The surface this binder covers on peptide methionine sulfoxide reductase MsrA, from the Parcubacteria group, is built mostly from helices, with short loops at its edge. MsrA is an enzyme that repairs oxidised methionine. One part of the surface is greasy, and the other carries charged and polar side chains. Structures and binding outcomes alike are computed here, so the effects described are plausible but remain predictions, not measurements.

The target sequence is: MRAYQMENKNIHTIVFGGGCFWCTEAVFKMLKGVMSVTPGYAGGVKENPTYEEVSSGKTGYAEVVRIEYDGEKISLRDLLTVFFGTHDPTTPNRQGNDIGSQYRSAVFYTNEEQRNEAEKFIKELNDSAHEGKPVVTDKTA

The binder, a 70-residue minibinder, starts as: VYEEFRFDPNMSEEEAEERLERMAEELNELLEELRRNRGDERASRYILREIEELLRAMREFLIAMREAAR

A model of the two together, with the target as the first chain:
């Protein structure tokens, strides 16, 4: 473990689901202030699901990326700006041609401050919505 | 609006990576510009539109790049 990482008080974690995690991972890896991007699954209720169970779309798991970021270099608002610009957050349980609840738009916050900021951002999107479609992004812990 | 960032299926992998890096540099600059203009509603709206267009171009580029790699 690198010694400096224990002393970095401004490193935060948030988890985003915005469709296929390969494309999501690629975009976020290139942002200054993002320390790591790890693809995975989140939001399911079944412990230790099999690959087939996750692929069924019935376990509640979403394809996600976990992001560690330096809050001094990039803000949560910057990350939310990028997140909502990289996918269509108005289509429940799908993203483009990827159909299923595993492809849903979702924000998995890690603290209340992130929750409040995400809710505020989504409200701002809905207040300024072009095309009249509401944002259906799941917000959960 | 970002014609130079369109994916060309005749690109080498090196050309595609360089193009993507340039898009990422522009995105990072636009995010910094947005932060500097916090509180200026007109400037922020303009910068956000540029960010959204660039992100759309980046996503389309990545999808095309992945499809070409299959």

On the target, W22, C23, A26, V27 and M30 form the greasy part, with L31 and K32 in the loop beside it. R77, D78, T81, V82 and G85 line a second helix, which runs into T86. The binder lays two helices across them. In helix 1, A24 packs against M30, L27 against L31, and L31 against V82. The N28 side chain hydrogen-bonds to the backbone of M30 and K32, while R35 forms a salt bridge with D78. In helix 2, L55 covers V82, G85 and T86, R59 hydrogen-bonds to the backbone of T86, L62 rests on W22 and A26, and R66 lies against W22.

The first mutant combines E4L, A16S and E50Q, and the set appears inconsequential for binding in the prediction. E4 sits in the leading loop, A16 in helix 1 and E50 in helix 2. None has a steady target contact before or after the change, which probably explains the small effect. The starting design remains the working design.

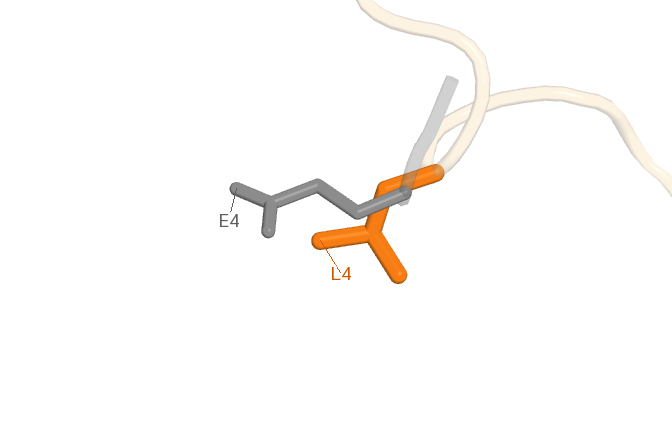
Close-up of E4L, with the old side chain gray and the new one orange; target residues would be blue, but none is close enough to be drawn. Here and below, any dashes link polar atoms that lie close in one sampled model; only those that persist from model to model count as bonds in the text.

The next mutant carries L27V in helix 1 and L62F in helix 2. Predicted binding affinity following the pair turns out lower. V27 makes only slight contact with the target's L31 and V82, whereas F62 still covers W22 and A26 and adds C23. Valine is shorter than leucine, so lost reach at position 27 may contribute, but the pair is not separated. The working design stays as it was.

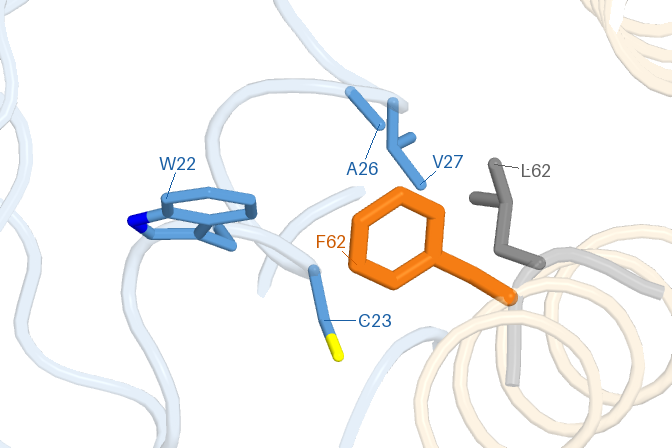
Close-up of L62F beside W22, C23, A26 and V27 of the target.

Now L27E is joined by its neighbour N28L. By prediction, this binder binds far more weakly than the working design, and the model no longer settles on a trustworthy placement, so there are no new contacts to read. In the working design, L27 packs on the target's L31, and N28 hydrogen-bonds to the backbone of M30 and K32. The likely trouble is a swap of characters: a charge replaces a greasy contact, and a greasy side chain replaces a hydrogen-bonding one. Neither substitution is carried forward.

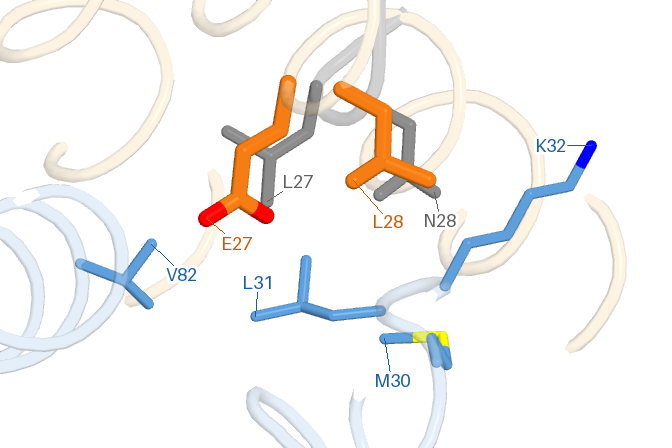
Close-up of L27E and N28L near M30, L31, K32 and V82 of the target.

R66→W is a single substitution near the end of helix 2. In silico, the variant's affinity is on par with the working design. R66 already lies against the target's W22, and W66 does the same. Both the long arginine and the flat, aromatic tryptophan can plausibly cover that ring, so one contact stands in for the other. R66 is kept.

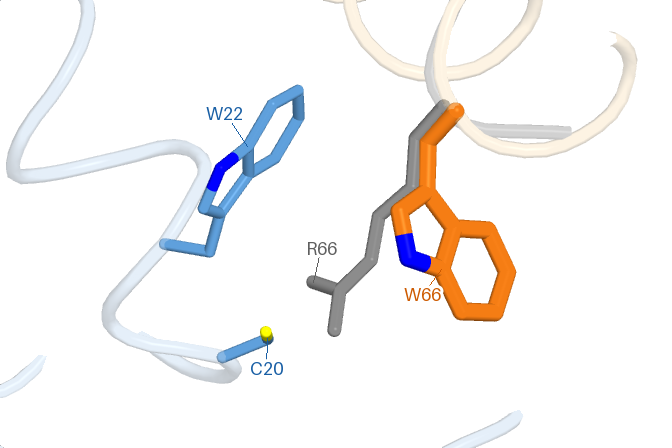
Close-up of R66W beside C20 and W22 of the target.

R59→A, also alone, appears inconsequential for binding in the model. The R59 side chain hydrogen-bonds to the backbone of T86 on the target; A59 is too short to do so and touches nothing steadily. The inference is that this hydrogen bond adds little to the predicted affinity. R59 stays in the working design.

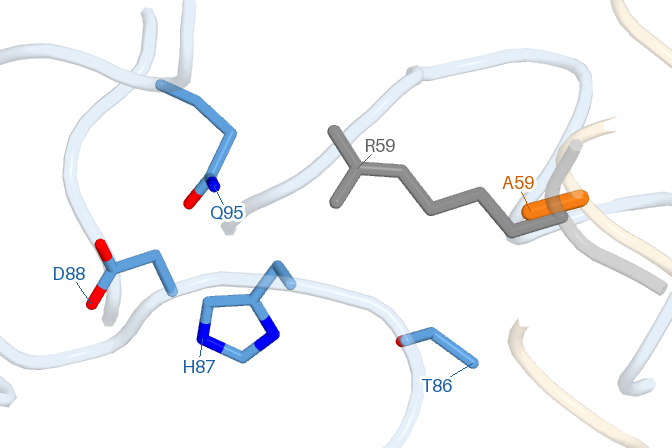
Close-up of R59A near T86, H87, D88 and Q95 of the target.

L34→R changes a helix 1 residue that has no steady contact. Predicted binding affinity following it turns out higher. R34 forms a salt bridge with the target's D78 and a hydrogen bond to T81, though it also sits close to R77, which has the same charge. Nearby contacts shift as well: R35 gains a hydrogen bond to the backbone of K73 but no longer packs on D78, and L62 no longer packs on W22. A polar side chain probably suits this polar stretch better than leucine does. R34 enters the working design.

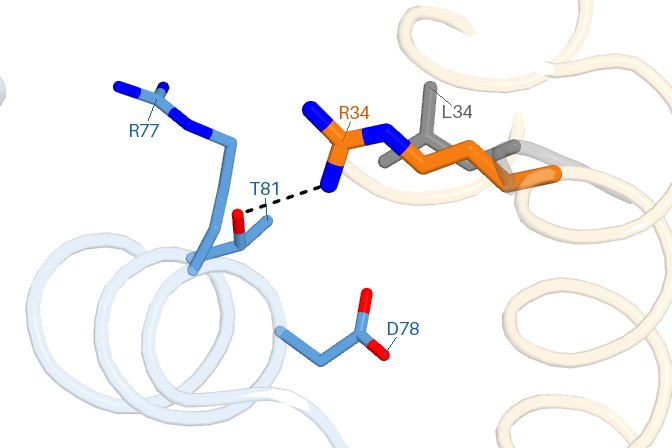
Close-up of L34R beside R77, D78 and T81 of the target.

The following mutant adds L48H and R59V in helix 2 and R70Q at the tail. It is predicted to bind more strongly than the working design. H48 packs on T81 and F121 of the target, where L48 makes only slight contact. V59 covers C23 and T86, replacing an arginine that lies along T86, H87 and D88. Q70 gives up a salt bridge with D98. The greasy contact between V59 and C23 may help, but the three arrive together and none can be credited alone. All three are carried forward.

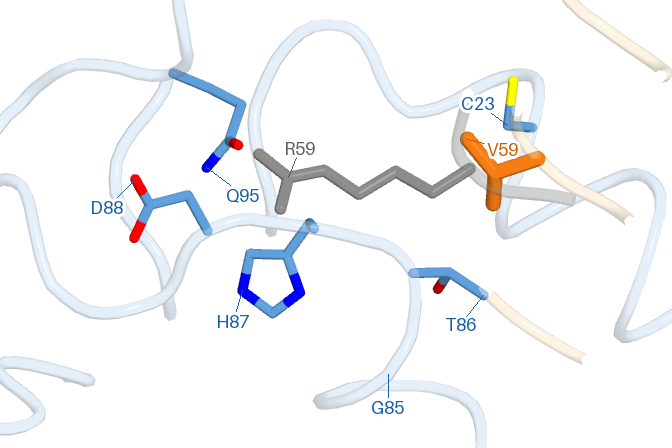
Close-up of R59V near C23, G85, T86, H87, D88 and Q95 of the target.

V1N and S12T both fall in the loop that leads into helix 1. In silico, the double mutant's affinity improves over the working design. Neither position has a steady target contact before or after, so the interface does not explain the gain. An effect on the binder itself is possible, but nothing here shows one. Both substitutions join the working design.

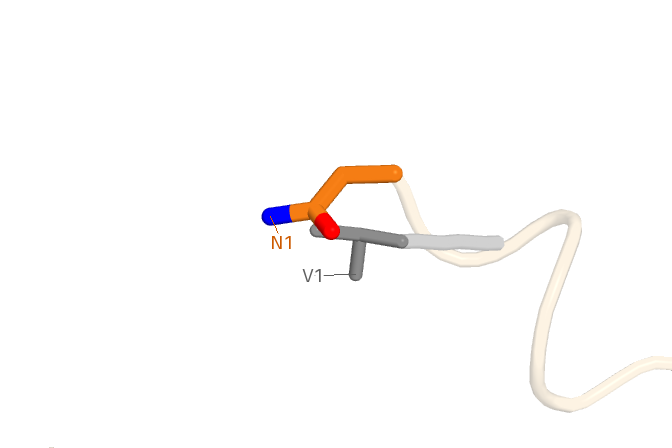
Close-up of V1N, with no target residue close enough to be drawn.

N10S, R34Q and M65R are tested together, and the set appears inconsequential for predicted binding. Positions 10 and 65 have no steady contact in either version. Q34, being uncharged, loses the salt bridge with the target's D78 and only grazes T81, but it also escapes the like charge of R77. Those two effects may roughly offset each other, although the other substitutions could mask a change. The working design keeps N10, R34 and M65.

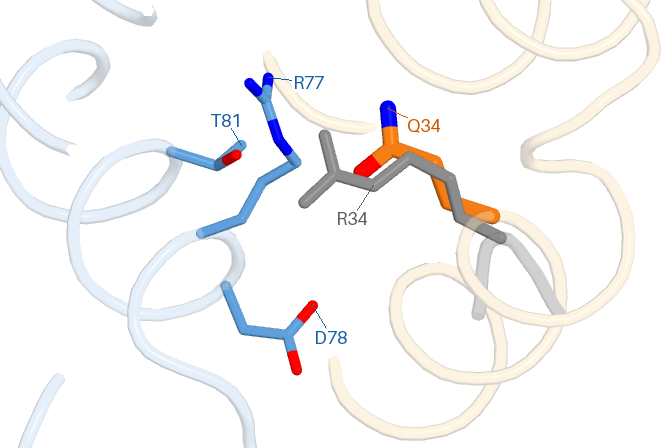
Close-up of R34Q beside R77, D78 and T81 of the target.

Next come L31N in helix 1 and L62Y in helix 2. Predicted binding affinity following the pair turns out far lower, and the computed complex is no longer reliable. In the working design, L31 packs on the target's D78, while L62 covers W22, C23 and A26. Both substitutions make a greasy side chain more polar, a plausible cause, but the result does not say which matters more. Both leucines stay.

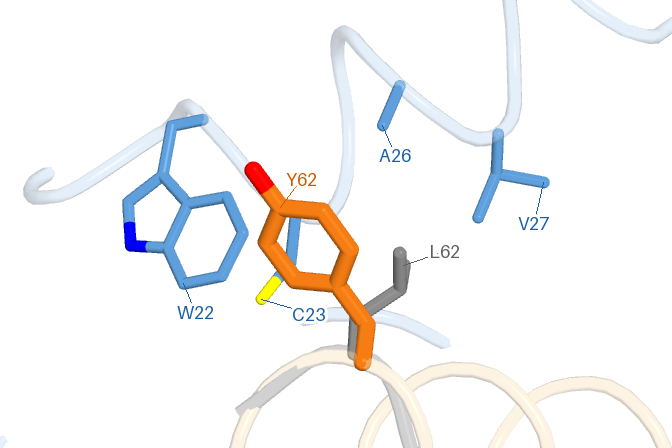
Close-up of L62Y, laid onto the earlier design's pose, near W22, C23, A26 and V27 of the target.

I51M, L62W and R66F all change helix 2. This binder is predicted to bind more weakly than the working design. The substituted positions do not lack contacts: M51 packs on T81, W62 holds W22, C23 and A26, and F66 still lies on W22. The losses are elsewhere, where L20 leaves M30, L55 leaves T81 and V59 leaves C23. The added bulk of W62 may disturb the fit around it, though the three changes cannot be separated. None is kept.

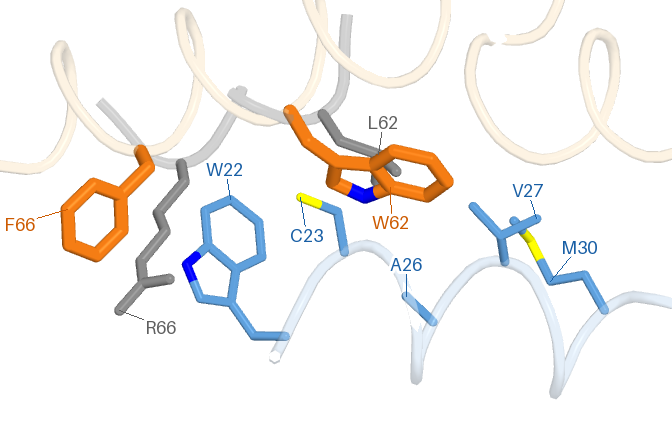
Close-up of L62W and R66F near W22, C23, A26, V27 and M30 of the target.

R35→K is a single substitution in helix 1. In silico, the variant's affinity is on par with the working design. K35 keeps the salt bridge with the target's D78 but loses the packing there and the hydrogen bond to the backbone of K73. The retained positive charge is probably what counts most at this spot. R35 remains.

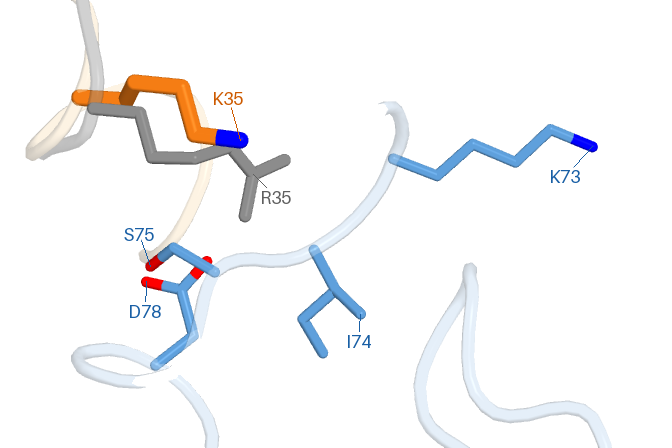
Close-up of R35K near K73, I74, S75 and D78 of the target.

L27E returns, this time with I51P in helix 2. The pair appears strongly detrimental to binding in the prediction, and no dependable complex emerges. L27 packs on the target's L31, while I51 makes only slight contact with T81. Proline tends to break a helix, so I51P may damage the binder's own shape, but E27 is present too and the blame cannot be divided. The working design is unchanged.

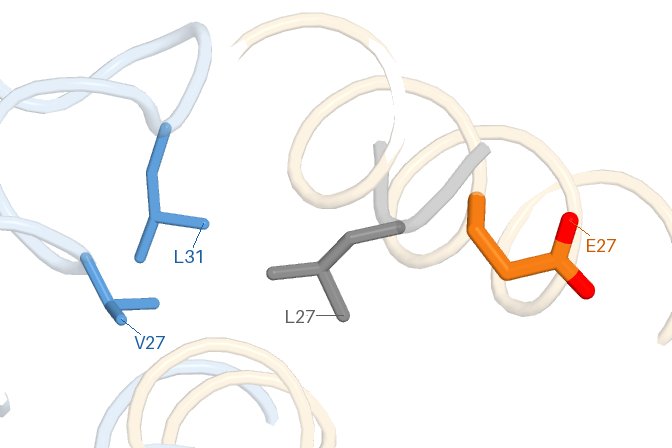
Close-up of L27E, laid onto the earlier design's pose, near V27 and L31 of the target.

L31W in helix 1 is paired with R66M in helix 2. Predicted binding affinity following the two turns out far lower, again without a credible placement. L31 packs on the target's D78 and R66 on W22. Tryptophan is much larger than leucine and may not fit at position 31, but M66 is never seen alone, so its share is unknown. L31 and R66 are retained.

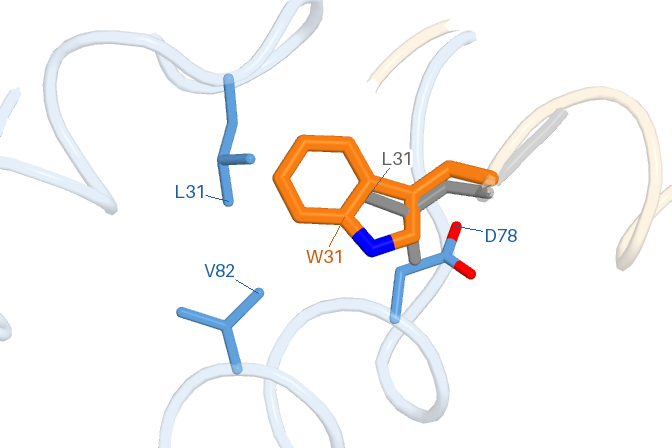
Close-up of L31W, laid onto the earlier design's pose, near L31, D78 and V82 of the target.

H48N and E60D, both in helix 2, come next. This binder is predicted to bind about as strongly as the working design. N48 loses the packing on the target's T81, and position 60 touches nothing steadily in either form. The T81 contact from position 48 is apparently a minor one. H48 and E60 stay.

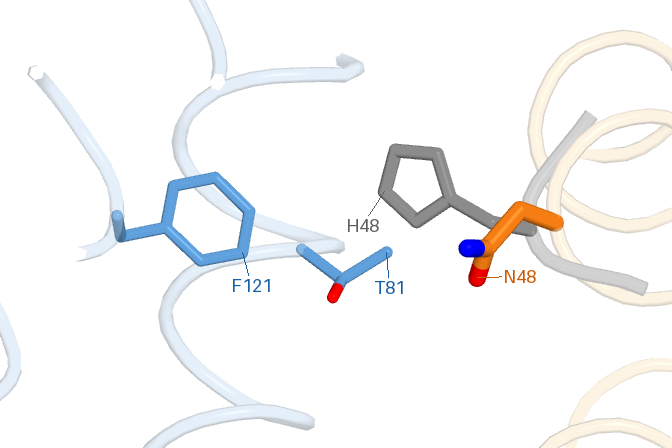
Close-up of H48N near T81 and F121 of the target.

L20Y and E25K both alter helix 1. In silico, the double mutant's affinity is on par with the working design. Y20 still packs on the target's M30, and adds packing on A26 and a hydrogen bond to its backbone. K25, like E25, has no steady contact. Meanwhile L55 leaves T81, and V59 and I63 leave C23, so the new contacts may simply be paid for by those losses. Neither substitution is adopted.

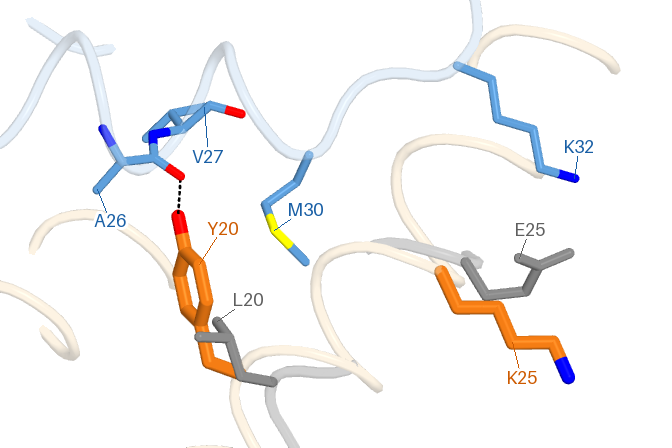
Close-up of L20Y and E25K near A26, V27, M30 and K32 of the target.

H48→A, alone, appears inconsequential for binding in the model. A48 is too small to keep the packing on the target's T81, and its loss makes little predicted difference, which suggests that the histidine's contact is dispensable. H48 remains in the working design.

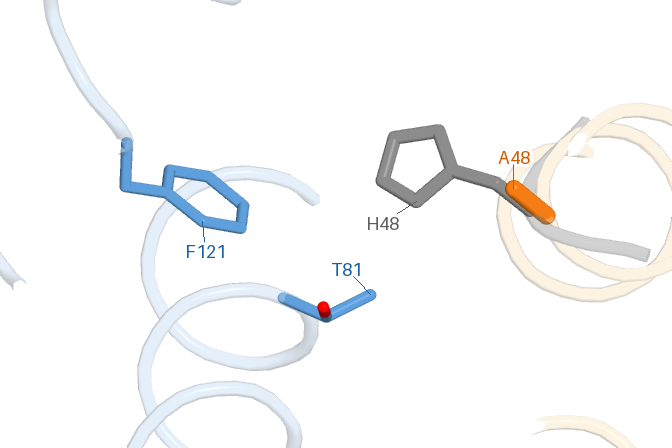
Close-up of H48A near T81 and F121 of the target.

The overall best is therefore the design carrying L34R, L48H, R59V, R70Q, V1N and S12T, predicted to bind far better than the start: NYEEFRFDPNMTEEEAEERLERMAEELNELLEERRRNRGDERASRYIHREIEELLRAMVEFLIAMREAAQ

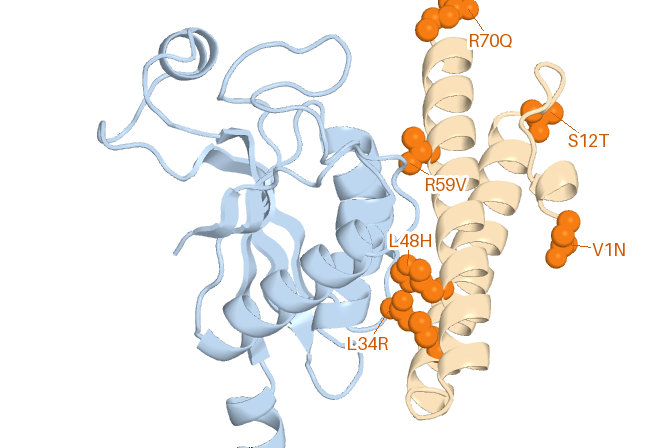
The whole final complex, target pale blue and binder pale orange, with the side chains that differ from the start shown as orange spheres.

What this target wants, as far as the predictions go, is a greasy core with a polar edge. L62 covers W22, C23 and A26, and the mutants replacing it with phenylalanine, tyrosine or tryptophan all fare worse, though always alongside other changes. Leucine is likewise the safe choice at 27, against L31, and at 31, near D78 and V82. Valine or glutamate at 27, and asparagine or tryptophan at 31, appear only in weaker combinations. N28, which hydrogen-bonds to the backbone of M30 and K32, is also best left alone, though its one replacement came with L27E.

Along the polar edge, the predictions favor a positive charge at 35 to meet D78, and either arginine or lysine serves. At 34, arginine improves on leucine; glutamine holds level in a combined mutant, so a polar side chain may be enough. Position 66 needs something that can cover W22, and arginine and tryptophan do equally well there. Positions 48 and 59 are more forgiving: alanine at 48 costs little in the final setting, as it does at 59 in the starting one. What the predictions advise against is charge in the greasy core, extra bulk at 31 or 62, and proline within a helix, each with the doubt that substitutions made together leave behind. The gain from V1N and S12T is a reminder that contacts do not account for everything.